Client: The target is a HutD family protein from Gluconobacter: MSIRHIRLPTVSASPWKNGAGTTRLLTEQPEWRLSVASITQPARFSSFAGLFRQMGLLTGNGVRLFPVSGAPPLLLDQPGSVIRFSGDLPLTGAPLNGPVDVLNLMRPDGSTGPDLTAITPENLPSDALLGFIAVDGHWDVTTKEQHYTLAPGDILLSEIPFKLTVLKAGQIAYAVT

The starting minibinder is: MKTSKEIVNEIFDAVVELIDKYPGRQPGRISELLELIYPIKEEGMKKELIAEAKARLKALKEAVANE

The two are predicted to dock like this:
């Protein structure tokens, strides 16, 4: 049972075939996976049949996701928000006013978790986590055996749920629960 | 006669086709056209903006083909 402390810039970025962005894979587990997409221009997104997707904003001003014509667009432009949608949904993404990094959690349709949730000073974690992603501000946190000072882009991940206590909150983080 | 909603859908479909055919080309024109036909604020596409959207699509088609 070990907690991995990951700094996002150290994770290899895989470019998309269409040249509009990159993907950094953070973890791939039997029942879920977590990645970061960096999106620099409007592009068609891959479909992920049979998966449920949850997306959070890491950097930039946001992204709009356009489904097939006639459906309303999805908007991810609020720090600390999460949008949730079917991976079957064909999407075109357009970043707002510059490049954007988004957190992307996927799990099988019908599975019971995990989920991406927002963490703020007003909504600190109370249950065990699989992940903690610092987005804005510095976060002083402890786990069972270690203290961490997490800057934006620092990530804690584990294959087994762990308890995390916030000693000093930043502004925005995401949890995988 | 097509409704404004049907025209917006046709313009969107054409934009997506151009993104697929010309990946990476003219991202500014694409973003501006998407904002025009699907504004972030609640107001939908107005009839007086349909002609502008059609003109921007035409310019986009020419620009991506000539890049």
């Amino acid at each position: 049972m070990s907690i991995r402390h990951i700094r996002l810039p150290t994770v290899s970025a895989s470019p998309w075939k269409n040249g509009a962005g990159t993907t950094r894979l953070l973890t791939e587990q039997p029942e879920w996976r977590l990645s970061v997409a960096s999106i620099t221009q409007p592009a068609r997104f891959s479909s992920f049949a049979g998966l449920f997707r949850q997306m959070g904003l890491l950097t930039g001003n946001g992204v709009r996701l356009f489904p097939v014509s006639g459906a309303p667009p999805l908007l991810l432009d609020q720090p600390g928000s999460v949008i949730r949608f079917s991976g079957d949904l064909p999407l075109t993404g357009a970043p707002l006013n510059g490049p954007v990094d988004v957190l992307n959690l996927m799990r099988p349709d019908g599975s019971t978790g995990p989920d991406l949730t927002a963490i703020t000073p007003e909504n600190l974690p109370s249950d065990a986590l699989l992940g903690f992603i610092a987005v804005d501000g510095h976060w002083d946190v402890t786990t069972k055996e270690q203290h961490y000072t997490l800057a934006p882009g620092d990530i804690l991940l584990s294959e087994i749920p762990f308890k995390l206590t916030v000693l000093k909150a930043g502004q925005i983080a995401y949890a995988v629960t | 006669m097509k409704t404004s909603k049907e025209i917006v859908n046709e313009i969107f479909d054409a934009v997506v086709e151009l993104i697929d055919k010309y990946p990476g080309r003219q991202p500014g024109r694409i973003s501006e056209l998407l904002e025009l036909i699907y504004p972030i604020k609640e107001e939908g596409m107005k009839k007086e903006l349909i002609a502008e959207a059609k003109a921007r699509l035409k310019a986009l088609k020419e620009a991506v083909a000539n890049e």

Consultant: All structures and outcomes here are computed, so each verdict reflects a predicted interface score rather than a measurement.

Client: What does the first step, D13Y, D20W and E35Q, do to the binder?

Consultant: The variant is predicted to bind worse, so the start remains the working design. Originally, binder D13 hydrogen bonds to target S69, while D20 and E35 form salt bridges with target R44 and R64. The mutations remove these negative charges, which may be why the variant cannot be placed reliably on the target.

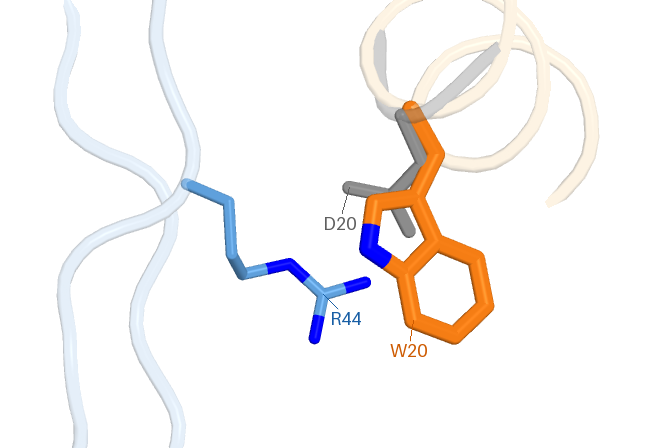
D20W near target R44, overlaid on the earlier pose, with the old side chain gray, the new one orange and the target blue. Throughout, dashed lines are the polar contacts of just the one model drawn; the text follows the consensus of the predictions, so the two can differ.

Client: What about I19L with P39E?

Consultant: This pair is expected to enhance affinity, and both are carried forward. In the binder's first helix, I19 rests against target A43, whereas L19 rests against P42. Leucine branches farther from the backbone and may fit this target loop better. In the second helix, P39 only grazes target R64, and E39 has no lasting contact. Binder Y38 also replaces I40 against R64, so either mutation could matter.

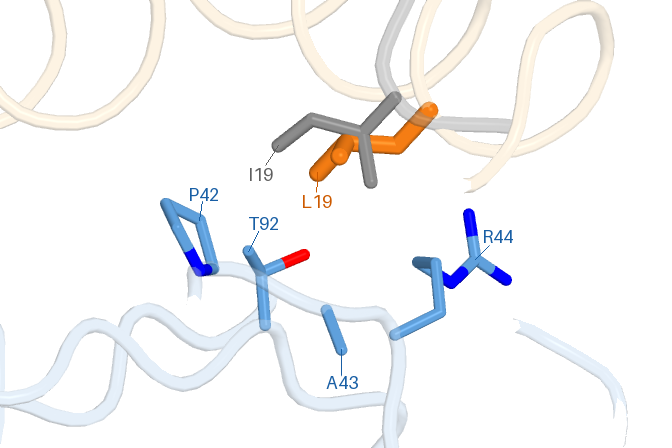
I19L beside target P42, A43, R44 and T92.

Client: And V8I, K41Y and K54R?

Consultant: The result is superior by the score and becomes the working design. Binder K41 only brushes target G70 and A71, but Y41 lies against G70 and hydrogen bonds to its backbone. Glycine leaves the backbone accessible, which suits a flat ring bearing a hydroxyl. Binder positions 8 and 54 make no steady contact before or after, so tyrosine is the likeliest contributor, though it is not tested alone.

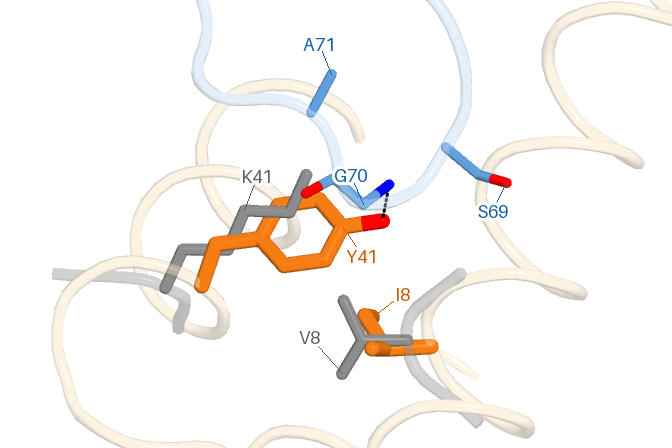
K41Y and V8I with target S69, G70 and A71.

Client: How do N9D, I11V and F12L fare?

Consultant: They are predicted to be damaging and are dropped. Binder D9 still touches target S69 but lacks the hydrogen bond from N9 to the G70 backbone, plausibly because aspartate has no amide to donate it. Binder F12 covers target F66, V68 and S69, while L12 keeps only F66. Position 11 stays off the interface. Binder Y41 also loses its hold on G70, and new packing by L34 and Y38 apparently fails to compensate.

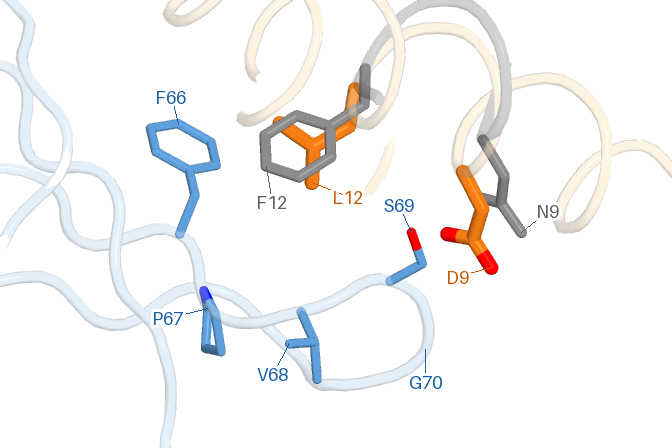
F12L and N9D along target residues F66 to G70.

Client: What happens with F12I, A55E and L57I?

Consultant: This variant is predicted to bind better, and all three mutations join the working design. Binder I12 keeps only target V68 among the partners of F12, and binder N9 and D13 lose their hydrogen bonds. In exchange, binder I8, V16 and L19 gain packing against target G70, V68 and R44, respectively. Isoleucine may let the helix settle more favorably, although the third-helix mutations, which make no steady target contact, could act through the fold.

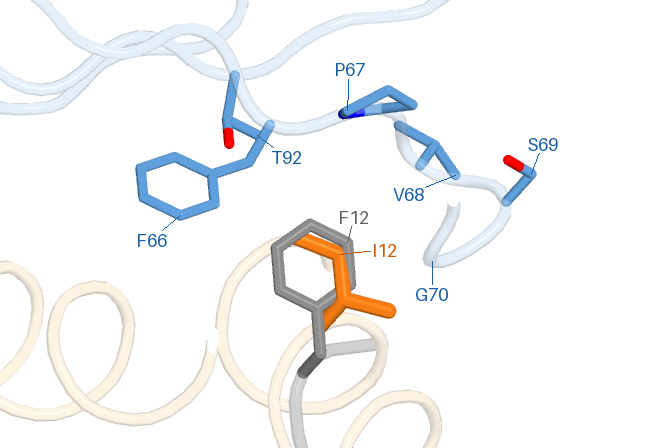
F12I with target F66 to G70 and T92.

Client: What about V16L with L34V?

Consultant: They are expected to reduce affinity sharply, and neither is kept. Binder V16 sits against target R44 and V68, and binder L34 against target F66. No dependable binding arrangement emerges afterward. Both replacements are hydrophobic, so shape is the likely problem: leucine may crowd its site while valine falls short of the aromatic ring.

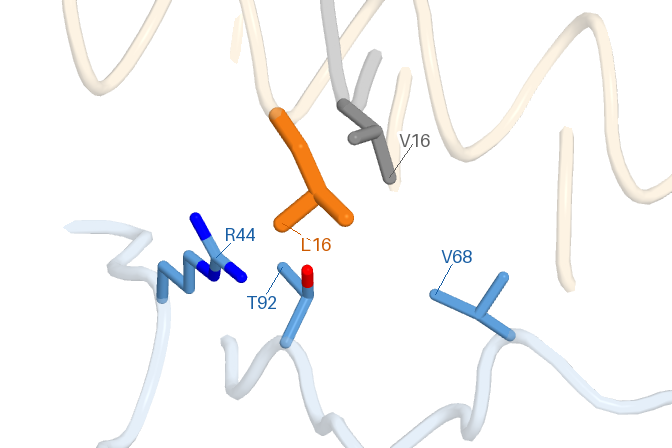
V16L among target R44, V68 and T92.

Client: And I12Q, E42K and K61R?

Consultant: That combination is inferior by the score and is set aside. Binder Q12 retains the contact with target V68 and adds hydrogen bonds to T92 and the backbone of F66 and P67. However, binder L19 loses target T92, and Y41 loses its G70 hydrogen bond and A71 packing. Binder position 42 gives up a faint touch on target L75, while 61 stays out of contact. The new bonds may not repay the lost contacts and the cost of burying a polar group.

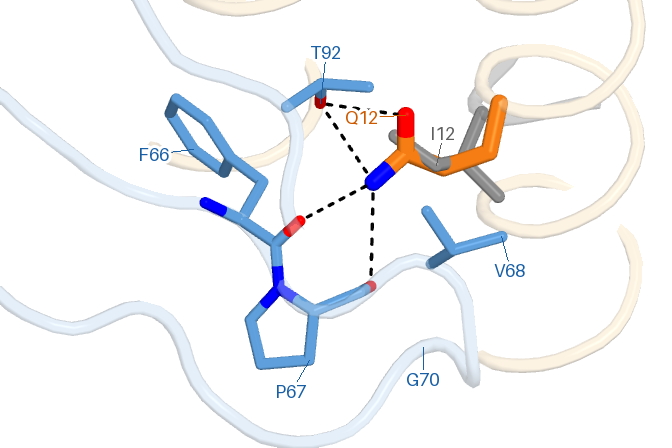
I12Q near target F66, P67, V68 and T92.

Client: How does the step with V16E, L19W and P27Y turn out?

Consultant: It is predicted to be severely damaging, so the working design stands. There, binder L19 nestles among target P42, A43, R44 and T92, V16 meets target R44 and V68, and P27 meets target Q41. The variant has no trustworthy placement. A charge and two bulky rings probably disrupt this close packing.

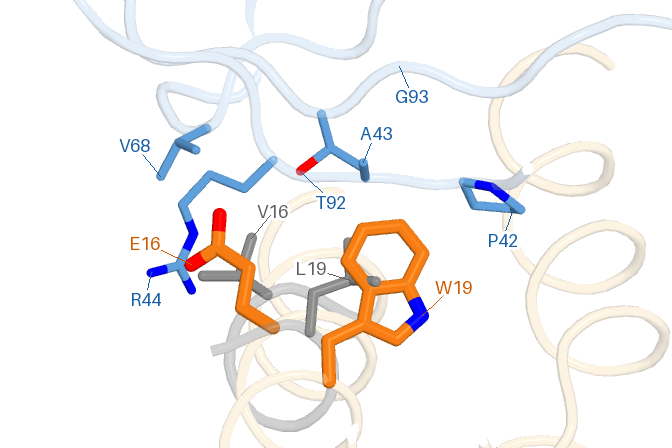
L19W and V16E with target P42, A43, R44, V68 and T92.

Client: What if I12F, L19I and Y41K restore those starting residues?

Consultant: The design is predicted to bind far worse, and the reversions are rejected. They replace the side chains facing target V68, the P42 loop and the stretch from G70 to P73, which binder Y41 now spans. The resulting complex is too uncertain to read. Since the start accommodates all three residues, their effect seems to depend on the surrounding sequence.

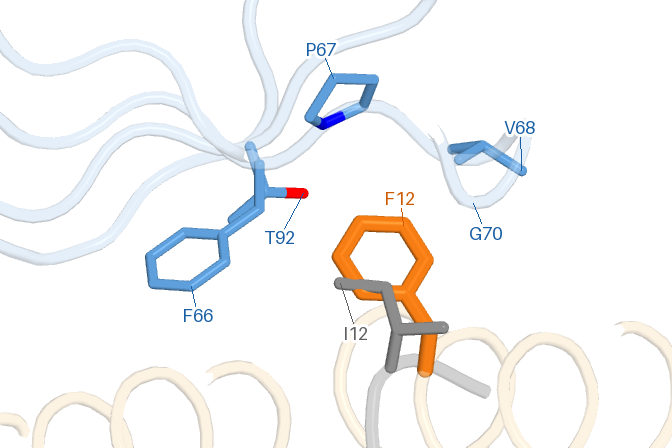
I12F beside target F66, P67, V68, G70 and T92.

Client: What do V16D and Y41W do?

Consultant: They are far inferior by the score and are not adopted. Binder D16 gains a salt bridge to target R44 and a hydrogen bond to T92, but gives up valine's packing on V68. Binder W41 still covers target A71, P72 and P73, yet lacks tyrosine's hydrogen bond to G70. Binder I8 also leaves G70. An added salt bridge apparently cannot offset these losses.

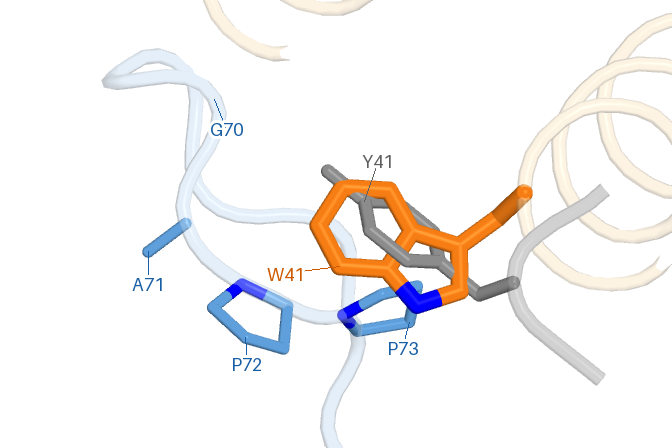
Y41W against target G70, A71, P72 and P73.

Client: And I8V, L19I and Y41K?

Consultant: These are expected to reduce affinity greatly, so nothing is carried forward. Binder I8 and Y41 both engage target G70 beforehand, and no clear binding mode remains afterward. L19I and Y41K also appear in the earlier set of reversions, which suggests that at least one matters without showing which.

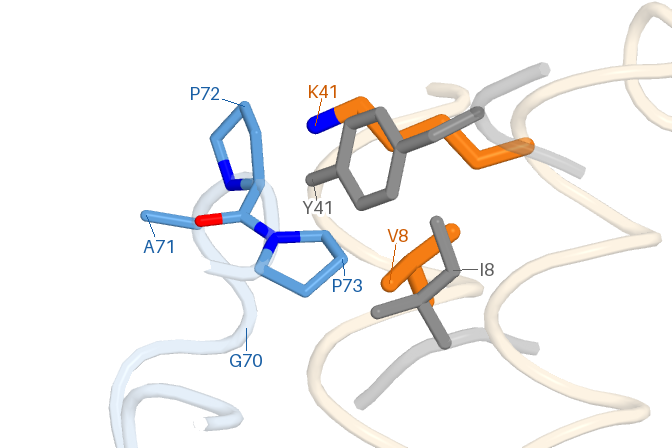
Y41K and I8V overlaid on the earlier pose, near target G70 to P73.

Client: What comes of D20E with E35D?

Consultant: The pair is predicted to be highly damaging and is discarded. Binder E20 keeps the salt bridge to target R44 but loses aspartate's packing there. Binder D35 forms a salt bridge with target R64, which E35 only skims. Meanwhile, binder I12 and V16 lose target V68, and I8 loses G70. Pairing the same charges at different side-chain lengths may pull the first helix out of position.

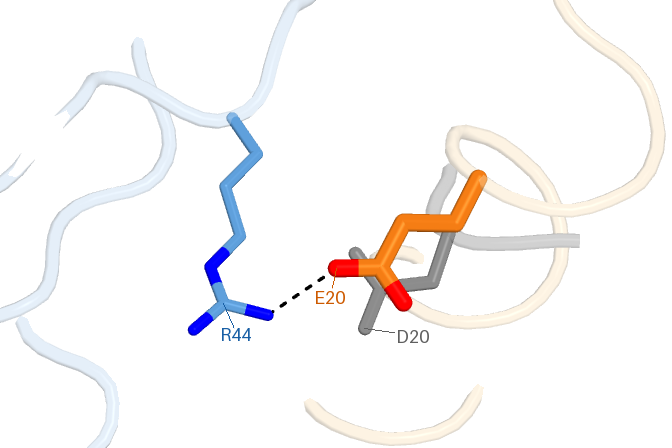
D20E next to target R44.

Client: How about I12V, D20Q and I37K?

Consultant: This variant is predicted to bind much worse and is not retained. Binder I12 and I37 normally contact target V68 and F66, while D20 pairs with target R44. The new contacts cannot be assigned, but trimming a hydrophobic side chain, neutralizing the acid and putting lysine at a nonpolar site could each contribute.

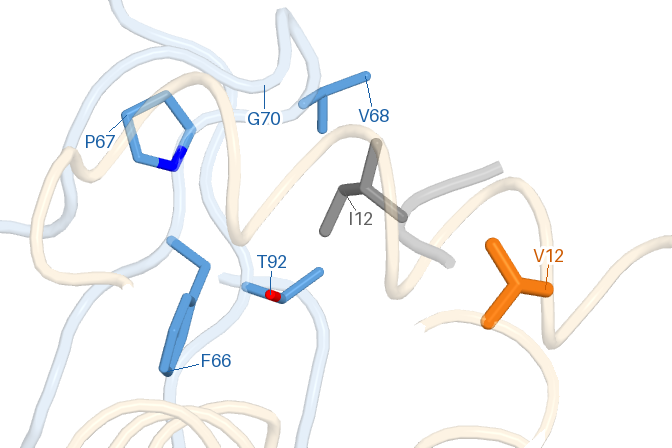
I12V overlaid on the earlier pose, near target F66, V68 and T92.

Client: And N9M, L19D and I30L?

Consultant: They are strongly inferior by the score, leaving the working design unchanged. Binder N9 is by now marginal to the interface, whereas L19 and I30 both press against target P42. The variant finds no convincing position. Aspartate is probably a poor partner for that nonpolar ring, and reshaping binder residue 30 may add to the cost.

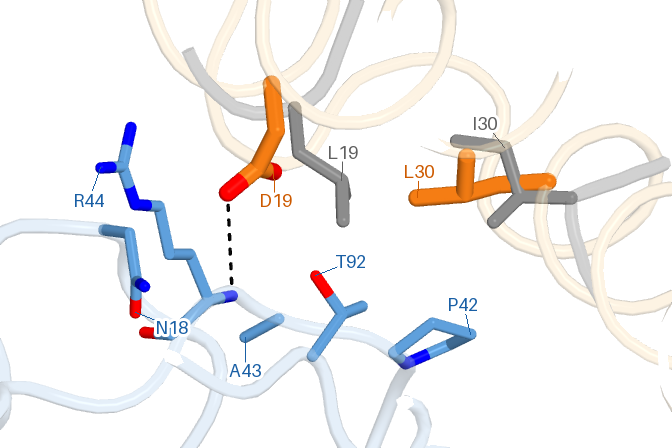
L19D and I30L with target N18, P42, A43, R44 and T92.

Client: What about L19Y and E42Q?

Consultant: These are expected to reduce affinity substantially and are left out. Binder E42 hardly reaches target L75, while L19 is well surrounded by the target's P42 loop and T92. Tyrosine may be too large for that space, though there is no reliable complex to confirm it.

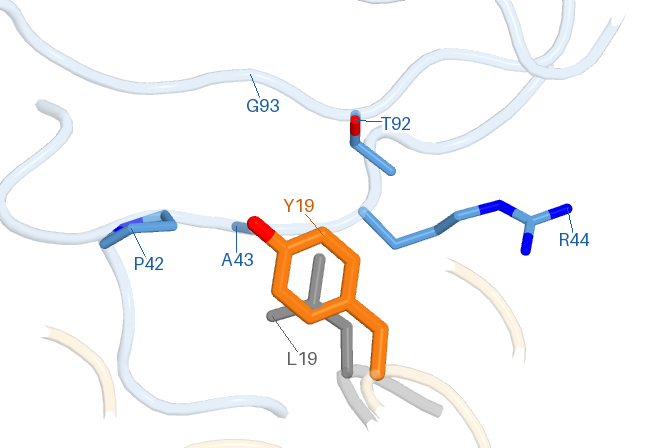
L19Y among target P42, A43, R44, T92 and G93.

Client: How do D20E, P23S and I30L compare?

Consultant: The variant is predicted to bind far worse than the working design, which stays. The original binder residues contact target R44, N18 and P42, respectively, and their replacements cannot be located with confidence. Serine may loosen the binder loop that proline stiffens, but both other mutations also occur in earlier unfavorable steps.

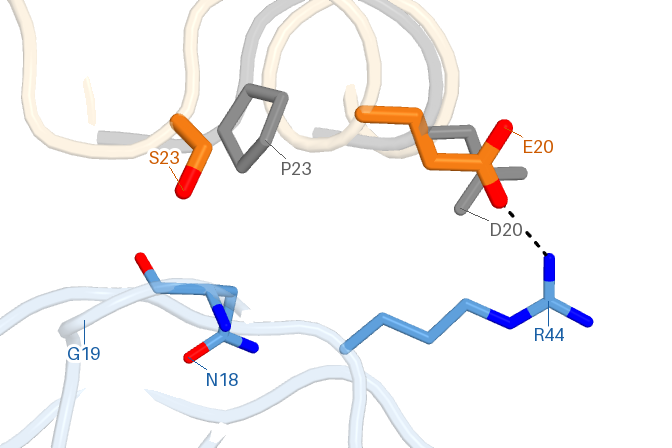
D20E and P23S near target N18, G19 and R44.

Client: What follows from V16W, L19Y and S31M?

Consultant: They are predicted to be very damaging, and none is kept. Binder S31 only grazes target P42, but V16 and L19 lie about a helical turn apart and share target R44. Two large rings there would probably hold the helix away, consistent with the lack of a well-defined complex.

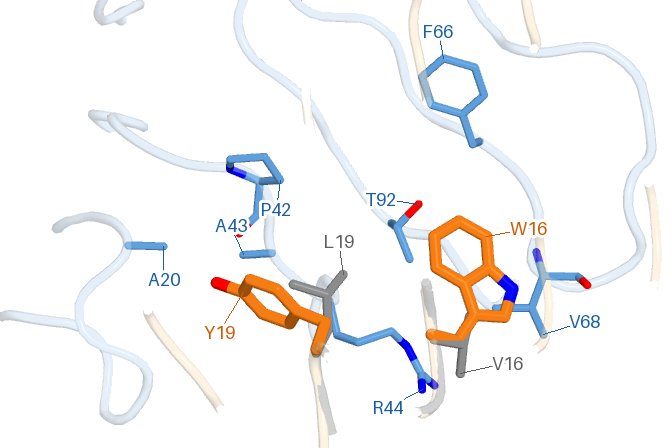
V16W and L19Y overlaid on the earlier pose, with target P42, R44, V68 and T92.

Client: And D20E, Y41R and E48T?

Consultant: This step is far inferior by the score and is rejected, with no credible bound arrangement. Binder E48 has no steady target contact, so suspicion falls on the others. Glutamate lengthens the side chain paired with target R44, and flexible, charged arginine may not reproduce tyrosine's fit along target G70 to P73.

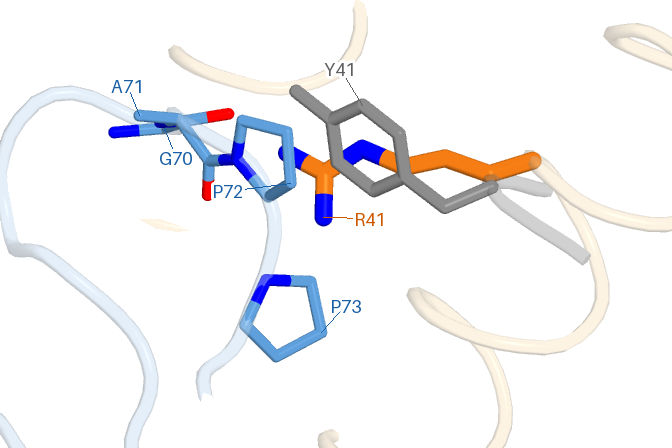
Y41R overlaid on the earlier pose, beside target G70 to P73.

Client: Which design is best overall?

Consultant: The one from the fifth step, which is predicted to bind far better than the start. It carries V8I, F12I, I19L, P39E, K41Y, K54R, A55E and L57I: MKTSKEIINEIIDAVVELLDKYPGRQPGRISELLELIYEIYEEGMKKELIAEARERIKALKEAVANE

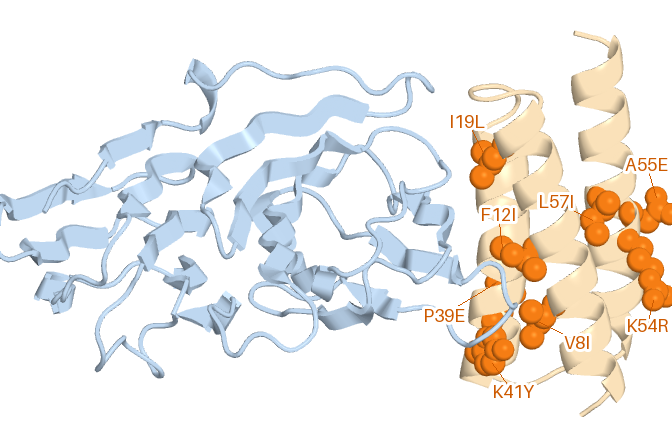
The final complex, with the target pale blue, the binder pale orange and side chains that differ from the start as orange spheres.

Client: What does this target want from a binder?

Consultant: The predictions favor closely fitted aliphatic side chains on the binder's first helix: I8 at target G70, I12 and V16 at target V68, and L19 between the target's P42 loop and T92. Beside them, a short acid, D20, pairs with target R44.

Further along, they favor keeping binder P23, P27 and I30 against target N18, Q41 and P42, and binder L34, I37 and Y38 around target F66. Tyrosine at binder position 41 supplies both a ring for the target's A71 to P73 loop and a hydrogen bond to G70.

They disfavor bulky or charged residues at binder positions 16 and 19, replacing D20 or Y41, and gaining polar contacts at the expense of existing packing. Because every step combines mutations, each single-position preference remains an inference.